A protein surface that mixes oily and acidic side chains poses an awkward problem: a binder has to shield the oily groups from water without burying a charge that has no partner. Our example is a zinc ribbon domain-containing protein from the Bacillus cereus group, possibly just one domain of it, and the binder is a helical minibinder of 89 residues. Every structure and every effect on binding described here is computed, and nothing has been measured.

Target sequence: MQEDISLRLSSCMKCGNDDFSDIATHCKKCGTYLYNPCADSDNLCHHVNPPDAYYCELCGSETFLLLESAEQAQMDPADFVAMQLSGV

Starting binder: SIPMLKSKIRFRVEVLKVLLAIVEELAKAKGGKDKAALRLIEEIKALIRHYEGVVADEGLSEKQLERALKNARRDFRIAARKYFRIKNQ

Folding the sequences together gives this model.
């Protein structure tokens, strides 16, 4: 299976590496997947979302882009909760 | 890595504490007698204690922490849905 390269992140969501070959699907520095799938906890939605989407365009669940950004960047927990509650 | 996973779980604990404060204000706004709101408060407190314990436990494997993180994300979503159900009743 080959994802549409227009959906590939321009830099690794985990380590920030932006040096990818045209065929890359995983970061050569840390192994992280370079696309932005739905993070549905029930594992029912597998949609690969646009590289700037924080919420899945099909089911509304968080994307891995949102989760990694919030958790790794130490987003203010109050801001995270406000965002989560405003979208419901 | 184990420290990175624990850092993410600690973030989820802080998120649960914020939600707890919000549900406590909702319960107060409903007069302190809404049974569903009181139950949700105790559920969120139990989740916080659980995940604080996960962070403190030096014996957990990377796989166990990955599972715990996945569960923490799901637990927040469930608690948030319960909050909205109570708020909108």
């Amino acid at each position: 299976m080959q994802e549409d390269i227009s959906l590939r992140l321009s830099s690794c969501m985990k380590c920030g590496n932006d040096d990818f070959s045209d065929i890359a699907t995983h970061c050569k520095k840390c192994g992280t997947y370079l696309y932005n799938p739905c993070a549905d906890s029930d594992n029912l939605c597998h949609h690969v979302n646009p590289p700037d989407a924080y919420y899945c365009e099909l089911c509304g669940s968080e994307t891995f882009l949102l989760l990694e950004s919030a958790e790794q960047a130490q987003m203010d927990p109050a801001d995270f909760v406000a965002m989560q509650l405003s979208g419901v | 890595s184990i420290p990175m996973l624990k850092s993410k779980i600690r973030f989820r604990v802080e998120v649960l504490k914020v939600l707890l404060a919000i549900v406590e204000e909702l319960a107060k706004a409903k007069g302190g007698k809404d049974k569903a709101a009181l139950r949700l408060i105790e559920e969120i407190k139990a989740l916080i204690r659980h995940y604080e314990g996960v962070v403190a436990d030096e014996g957990l494997s990377e796989k166990q922490l990955e599972r715990a993180l996945k569960n923490a994300r799901r637990d927040f979503r469930i608690a948030a849905r319960k909050y909205f159900r109570i708020k909108n009743q």

Mutations are always in the binder. Each trial is built on, and compared with, the best design so far, the incumbent.

Trial 1 is p.Phe84Ser, in helix 3. The starting binder has no reliably modelled position on the target, so Phe84 has no known partners. The short version for p.Phe84Ser: likely no change in binding. The placement stays uncertain, leaving no contacts to interpret, and the starting design remains the incumbent.

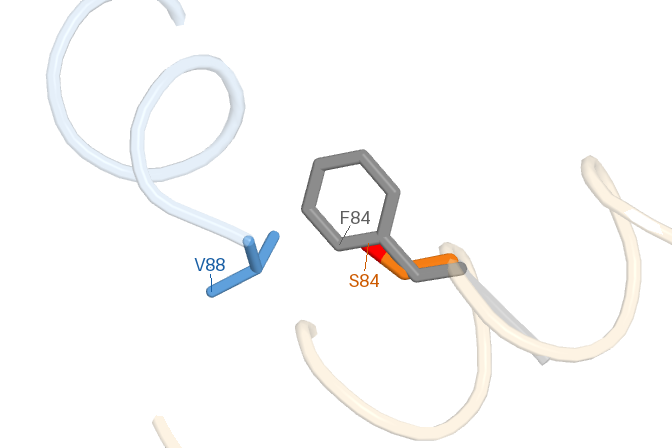
p.Phe84Ser near target Val88, with the old binder laid onto the new pose; in close-ups the old side chain is gray, the new one orange and target residues blue. Dashes in these pictures mark polar contacts in a single prediction; the description keeps to bonds found in a majority of the models.

Trial 2, p.Glu14Gly + p.Arg73Glu, removes a charge from helix 1 and reverses one in helix 3, both at positions with no assignable contacts. With this pair, predicted affinity falls. The variant finds no dependable position either. Glycine tends to loosen a helix, but that is only a guess at the cause.

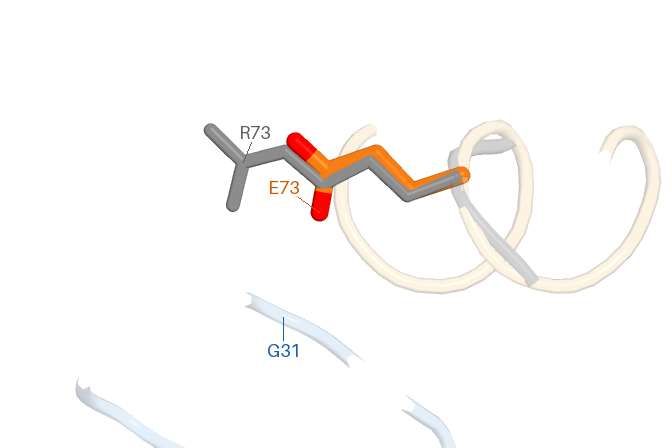
p.Arg73Glu near target Gly31, with the old binder laid onto the new pose.

Trial 3 combines p.Phe11Val + p.Ile22Leu + p.Leu69Phe, reshaping hydrophobic residues in helices 1 and 3 whose partners are unknown. Swapping these in is expected to leave a weaker binder. Docking is still unresolved, so contacts cannot explain the loss.

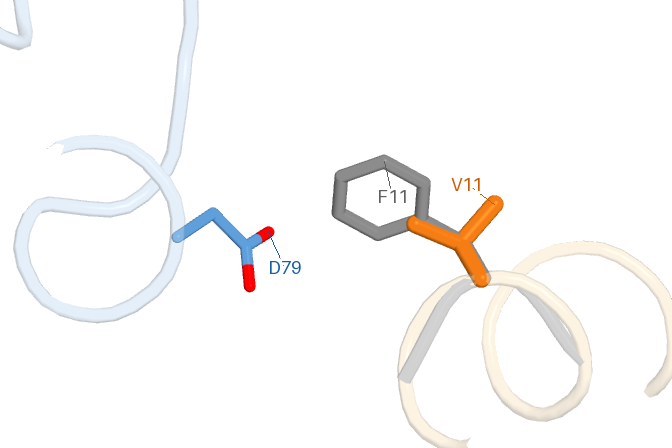
p.Phe11Val near target Asp79, with the old binder laid onto the new pose.

Trial 4, p.Phe11Glu + p.Arg12Leu, changes neighbors in helix 1, again without known contacts. The short version: likely worse binding. No clear interface appears, and the effect of making position 11 acidic cannot be separated from that of making position 12 oily.

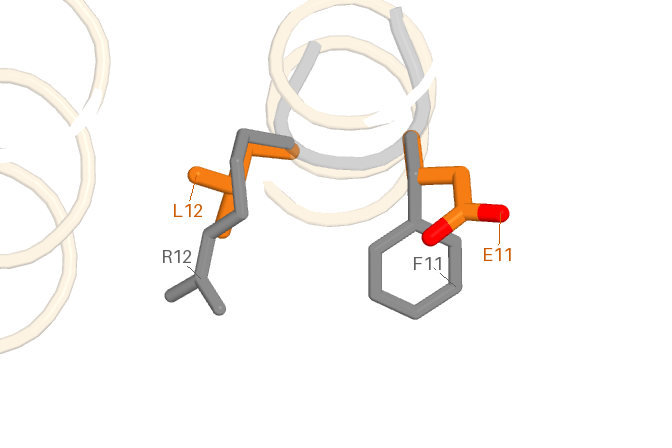
p.Phe11Glu + p.Arg12Leu, with the old binder laid onto the new pose and no target residue close enough to draw.

Trial 5 is p.Arg12Trp alone, replacing a flexible cation of unknown contacts with a large aromatic. With p.Arg12Trp, computed affinity rises, and the variant becomes the incumbent. A well-defined complex now appears, in which Trp12 lies against target Leu67 and Phe80 and hydrogen-bonds to target Glu71. Tryptophan plausibly suits this spot because its broad ring covers hydrophobic surface while its NH satisfies the adjacent carboxylate. As the only mutation, it earns the credit.

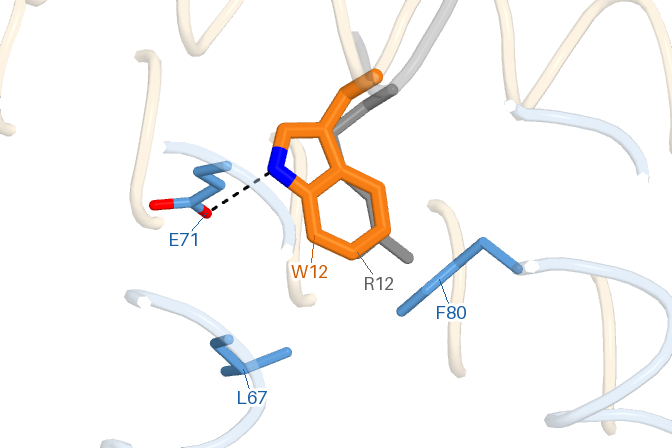
p.Arg12Trp with target Leu67, Glu71 and Phe80.

Trial 6 is p.Lys8Asn + p.Glu14Ile + p.Phe84Val. In the incumbent, Lys8 forms a salt bridge with target Glu68 and leans on target Glu71, Glu14 rests against target Pro77, and Phe84 meets target Leu85 and Val88. Swapping in this trio is predicted to make a far weaker binder. The defined complex disappears. Asparagine cannot keep the salt bridge, which may matter, although either other mutation could be responsible.

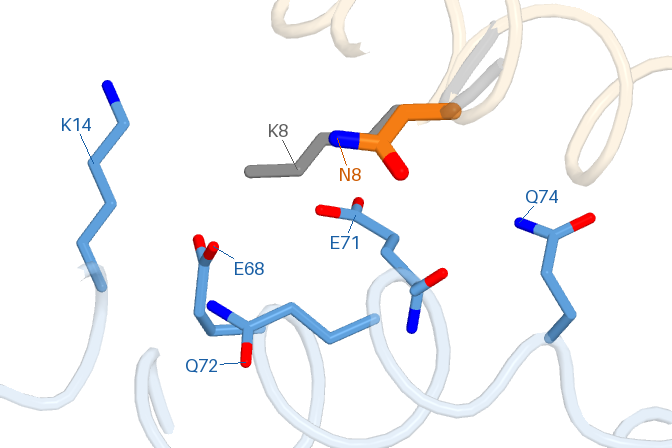
p.Lys8Asn among target Lys14, Glu68, Glu71, Gln72 and Gln74, with the variant laid onto the earlier pose.

Trial 7 is p.Ser7Ile + p.Phe84Glu. Ser7, in helix 1, only grazes target Gln74, while Phe84 covers target Leu85 and Val88. The short version: likely much worse binding. The model can no longer place the binder with confidence. A carboxylate facing leucine and valine on an already acidic target is a reasonable suspect, though Ile7 is not cleared.

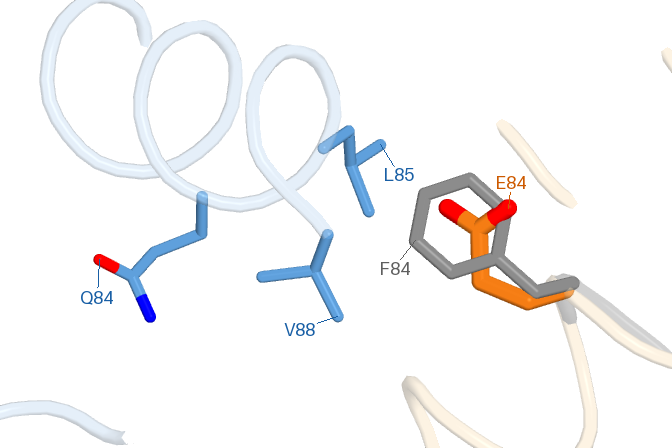
p.Phe84Glu beside target Gln84, Leu85 and Val88, with the variant laid onto the earlier pose.

Trial 8 is p.Ser7Ala + p.Arg73Glu. Besides the light contact of Ser7 with target Gln74, this alters Arg73, which forms salt bridges with target Glu68 and Glu71. With the pair, predicted affinity drops steeply. The docking becomes uncertain. Turning attraction into repulsion at position 73 seems a likelier cause than removing a serine hydroxyl, but neither is tested alone.

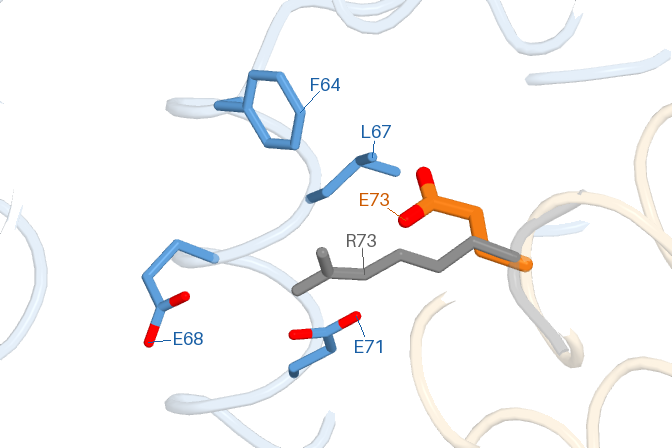
p.Arg73Glu facing target Phe64, Leu67, Glu68 and Glu71, with the variant laid onto the earlier pose.

Trial 9 is p.Phe11His + p.Phe76Met. Phe11 nestles among target Ala70, Glu71, Met75 and Phe80, and Phe76, from helix 3, lies on target Phe80, Val81 and Gln84. Swapping in both is expected to weaken binding greatly. No trustworthy complex remains. The original rings share target Phe80, and a polar histidine with a flexible methionine probably covers this patch less well.

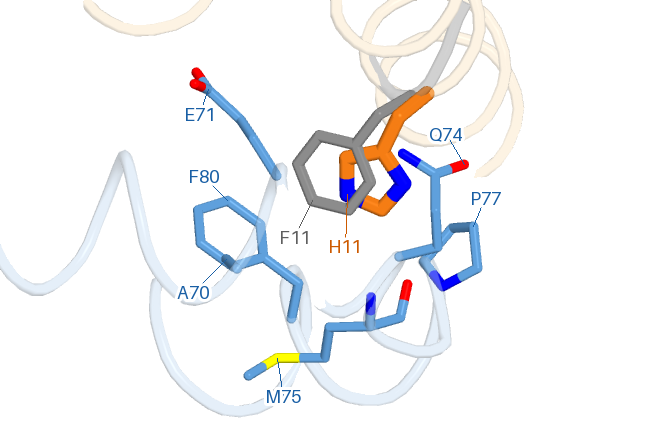
p.Phe11His among target Ala70, Glu71, Gln74, Met75, Pro77 and Phe80, with the variant laid onto the earlier pose.

Trial 10 is p.Ser7Lys + p.Arg77Gln + p.Phe84Leu. Ser7 brushes target Gln74, and Phe84 meets target Leu85 and Val88. Arg77 reaches from helix 3 to the target's loops, hydrogen-bonding to Ser41 and pairing with Glu62. The short version: likely better binding, and all three mutations enter the incumbent.

Lys7 now lies along target Gln74. Gln77 sits against target Ser41 and Glu62, hydrogen-bonding to the latter and to the backbone of target Ala39. Leu84 keeps only target Leu85, and binder Arg73 gains contact with target Leu67. A short amide may fit these loops better than arginine, even without the salt bridge, but the gain belongs to the set.

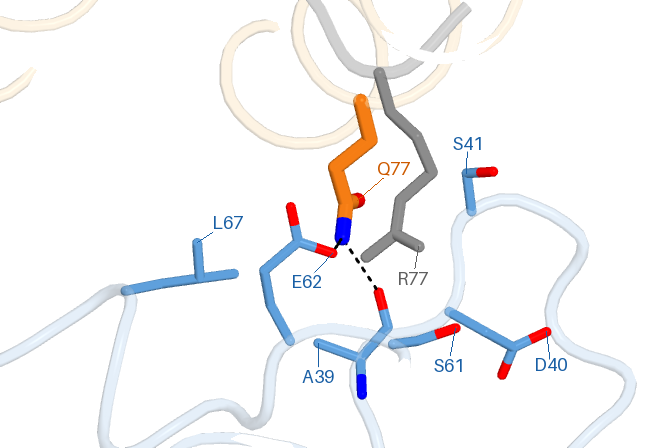
p.Arg77Gln with target Ala39, Asp40, Ser41, Ser61, Glu62 and Leu67.

Trial 11 is p.Ala46Glu + p.Arg81Lys. Ala46, in helix 2, has no lasting contact with the target. Arg81, in helix 3, hydrogen-bonds to target Ser41 and pairs with target Asp42. With these mutations, modelled affinity rises, and both are carried forward. Glu46 stays off the interface, and Lys81 keeps the hydrogen bond but not the salt bridge. Binder Arg74 also loses its hydrogen bond to the backbone of target Ser41. The contacts do not explain this improvement.

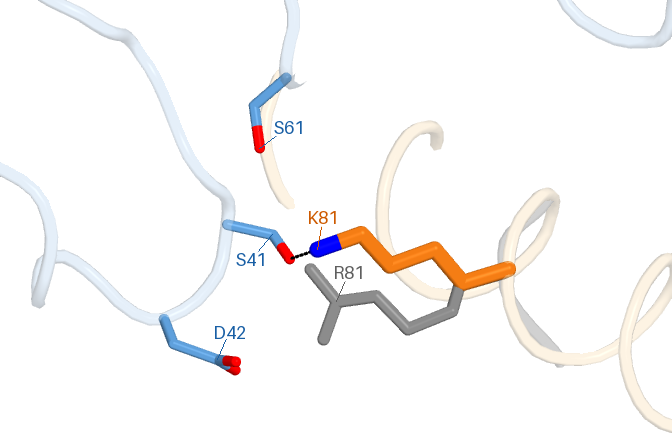
p.Arg81Lys with target Ser41, Asp42 and Ser61.

Trial 12 is p.Arg74Phe + p.Ile78His, both in helix 3. Arg74 rests on target Ser41, which Ile78 just reaches. Swapping in these rings is predicted to leave a far weaker binder. Yet both touch target Ser41, His78 hydrogen-bonds to it, and binder Lys81 gains a salt bridge with target Asp42. Added contacts evidently guarantee nothing. Losing a flexible cation beside an acidic loop may outweigh them.

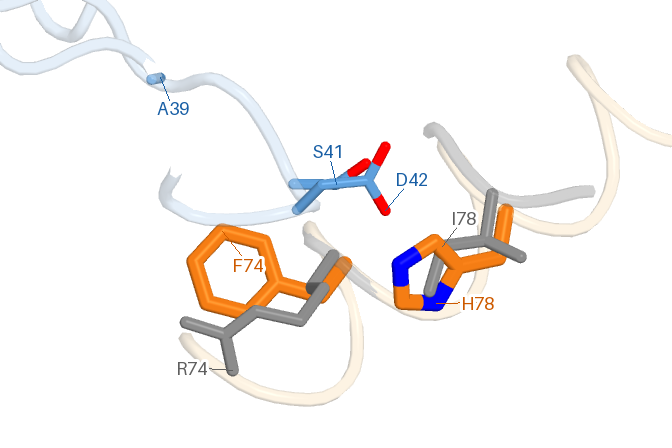
p.Arg74Phe + p.Ile78His with target Ala39, Ser41 and Asp42.

Trial 13 is p.Phe11His + p.Gln77Leu + p.Ile78His. Phe11 contacts target Ala70, Glu71, Gln74, Met75 and Phe80. Gln77 hydrogen-bonds to target Ala39 and Glu62, and Ile78 skims target Ser41. The short version: likely far worse binding. The binder loses its defined position. Leucine cannot make glutamine's side-chain hydrogen bonds, and each histidine has already featured in a large loss, so all three are suspects.

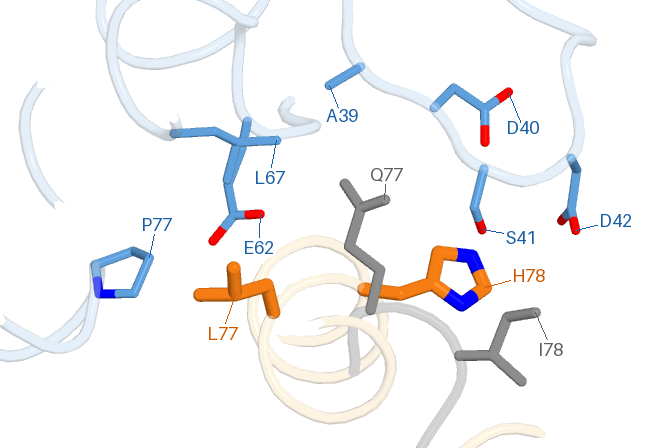
p.Gln77Leu + p.Ile78His with target Ala39, Asp40, Ser41, Asp42, Glu62, Leu67 and Pro77.

Trial 14, p.Gln77Arg + p.Lys81Arg, restores two starting residues. At present Gln77 links the Ala39 backbone and Glu62 of the target, and Lys81 hydrogen-bonds to target Ser41. With the arginines back, computed affinity falls sharply. Arg77 keeps only a salt bridge with target Glu62, and Arg81 holds no persistent contact, although binder Leu84 picks up target Val88. The loops seem to care about side-chain shape and hydrogen bonding as well as charge.

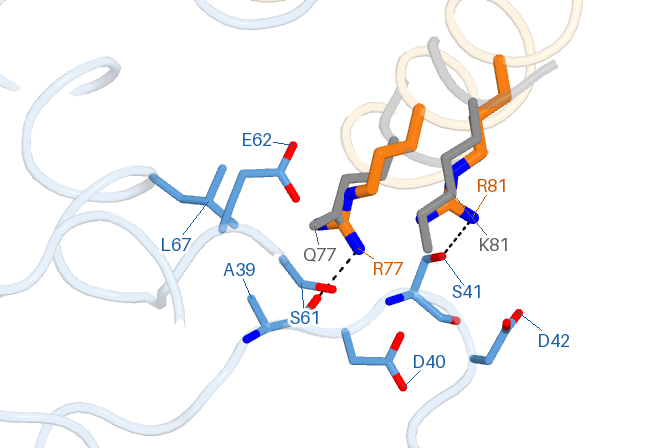
p.Gln77Arg + p.Lys81Arg with target Ala39, Asp40, Ser41, Asp42, Ser61, Glu62 and Leu67.

Trial 15 is p.Ala21Pro + p.Ile78Arg. Ala21, in helix 1, has no regular target partner, and Ile78 is at the edge of target Ser41. Swapping in the pair is expected to give a stronger binder, which becomes the incumbent. Arg78 hydrogen-bonds to the backbone of target Ser41 and forms a salt bridge with target Asp42, suggesting that a long cation suits this spot. Pro21 makes no steady contact, but nearby binder Leu19 now meets target Leu85. Proline can bend a helix, so it may share the credit.

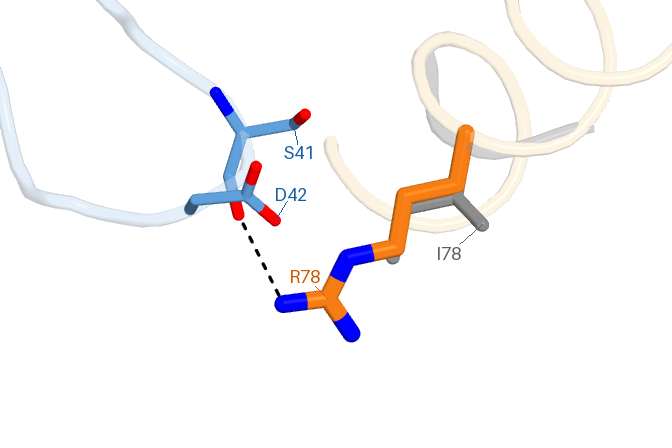
p.Ile78Arg with target Ser41 and Asp42.

Trial 16 is p.Ala29Glu + p.Ala80Lys. Ala29, in helix 1, is off the interface, and Ala80, in helix 3, lightly touches target Leu85. The short version: likely no change in binding, so the incumbent stays. Glu29 finds no partner, while Lys80 pairs with target Glu62 and hydrogen-bonds to target Gln84. However, binder Val15 and Phe76 lose target Val81, and binder Leu19 loses target Leu85. Polar gains and hydrophobic losses may cancel.

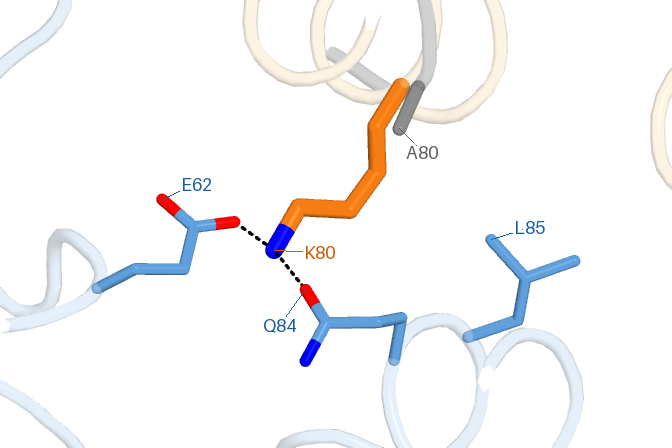
p.Ala80Lys with target Glu62, Gln84 and Leu85.

Trial 17 is p.Val13Ile + p.Ala80Lys. Val13, in helix 1, has no consistent contact, and Ala80 again starts beside target Leu85. With this pair, predicted affinity stays about where it was, and neither mutation is kept. Ile13 remains unengaged. Lys80 makes the same polar bonds and also lies on target Leu85, and binder Leu84 gains target Val88. The same hydrophobic contacts vanish, however, which points to the shared lysine as their likely disruptor.

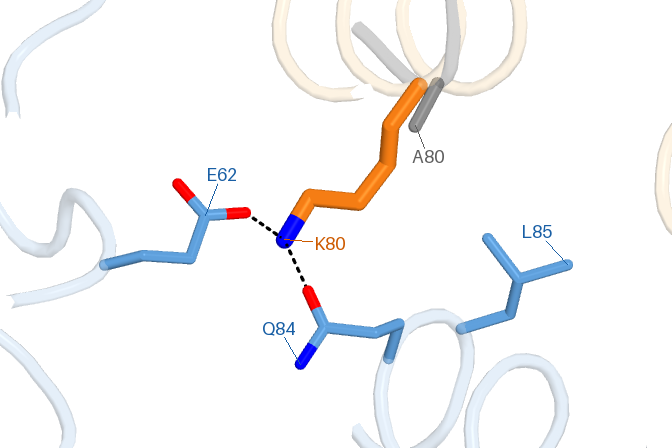
p.Ala80Lys beside target Glu62, Gln84 and Leu85.

Trial 18 is p.Ile22Thr + p.Ala36Lys + p.His50Lys. Ile22, in helix 1, sits against target Leu85, whereas Ala36 and His50, in helix 2, have no stable partners. Swapping these in is predicted to leave a roughly equal binder, and the incumbent holds. Thr22 only grazes target Leu85, and neither lysine engages the target. Position 22 may be peripheral enough to tolerate a smaller side chain.

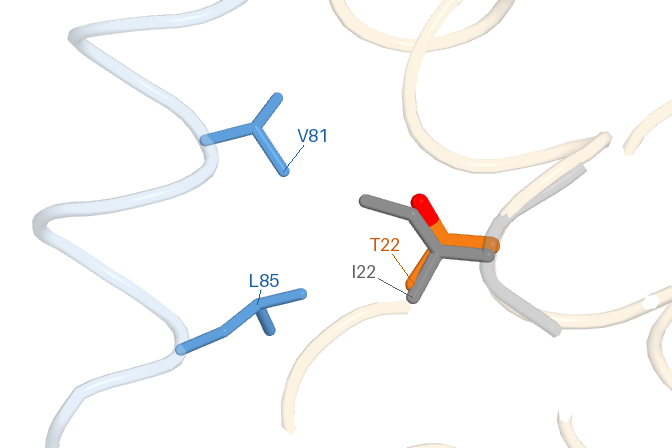
p.Ile22Thr with target Val81 and Leu85.

Trial 19 is p.Leu19Phe + p.Ala80Lys. Leu19 presses on target Leu85, and Ala80 brushes it. The short version: likely no change in binding, and the incumbent is retained. Phe19 keeps target Leu85, and Lys80 again bonds to target Glu62 and Gln84. Binder Val15 and Phe76 again lose target Val81, while binder Leu84 shifts from target Leu85 to Val88. The contacts seem to be traded without net benefit.

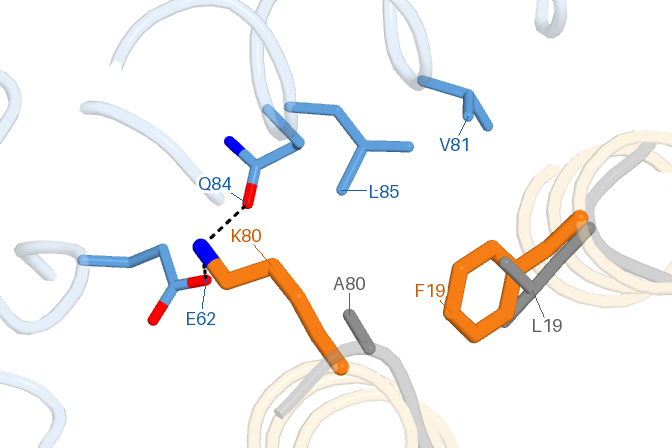
p.Leu19Phe + p.Ala80Lys with target Glu62, Val81, Gln84 and Leu85.

The best design overall is the one from trial 15, carrying p.Ser7Lys + p.Arg12Trp + p.Ala21Pro + p.Ala46Glu + p.Arg77Gln + p.Ile78Arg + p.Arg81Lys + p.Phe84Leu. It has a confidently modelled interface and is predicted to bind far better than the start.

Final binder: SIPMLKKKIRFWVEVLKVLLPIVEELAKAKGGKDKAALRLIEEIKELIRHYEGVVADEGLSEKQLERALKNARRDFQRAAKKYLRIKNQ

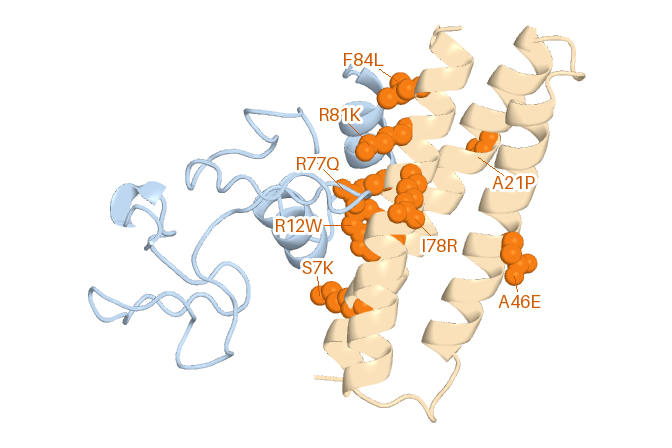
The whole final complex, with the target pale blue, the binder pale orange and side chains that differ from the start as orange spheres.

The predictions favor an aromatic center, with binder Phe11, Trp12 and Phe76 gathered around target Phe80. Trp12, which also hydrogen-bonds to target Glu71, is the only improvement shown in isolation. Aliphatic side chains extend this patch: binder Val15 and Val18 cover target Pro77 and Val81, while binder Leu19, Ile22 and Leu84 join Tyr83 around target Leu85.

At the acidic rim, the predictions favor well-placed polar and basic residues. Binder Lys8 and Arg73 serve target Glu68 and Glu71. Along the target's loops, binder Gln77 bonds to Ala39 and Glu62, binder Arg74 and Arg78 to the Ser41 backbone, binder Arg78 also to Asp42, and binder Lys81 to Asp40 and Ser41.

The models argue against replacing the binder's central aromatics, putting acids at 73 or 84, removing the cations at 8 or 74, using histidine at 78, or restoring arginine at both 77 and 81, though all these warnings come from combined mutations. Nor is an extra salt bridge expected to help when, as with binder Lys80, it comes with lost hydrophobic contact.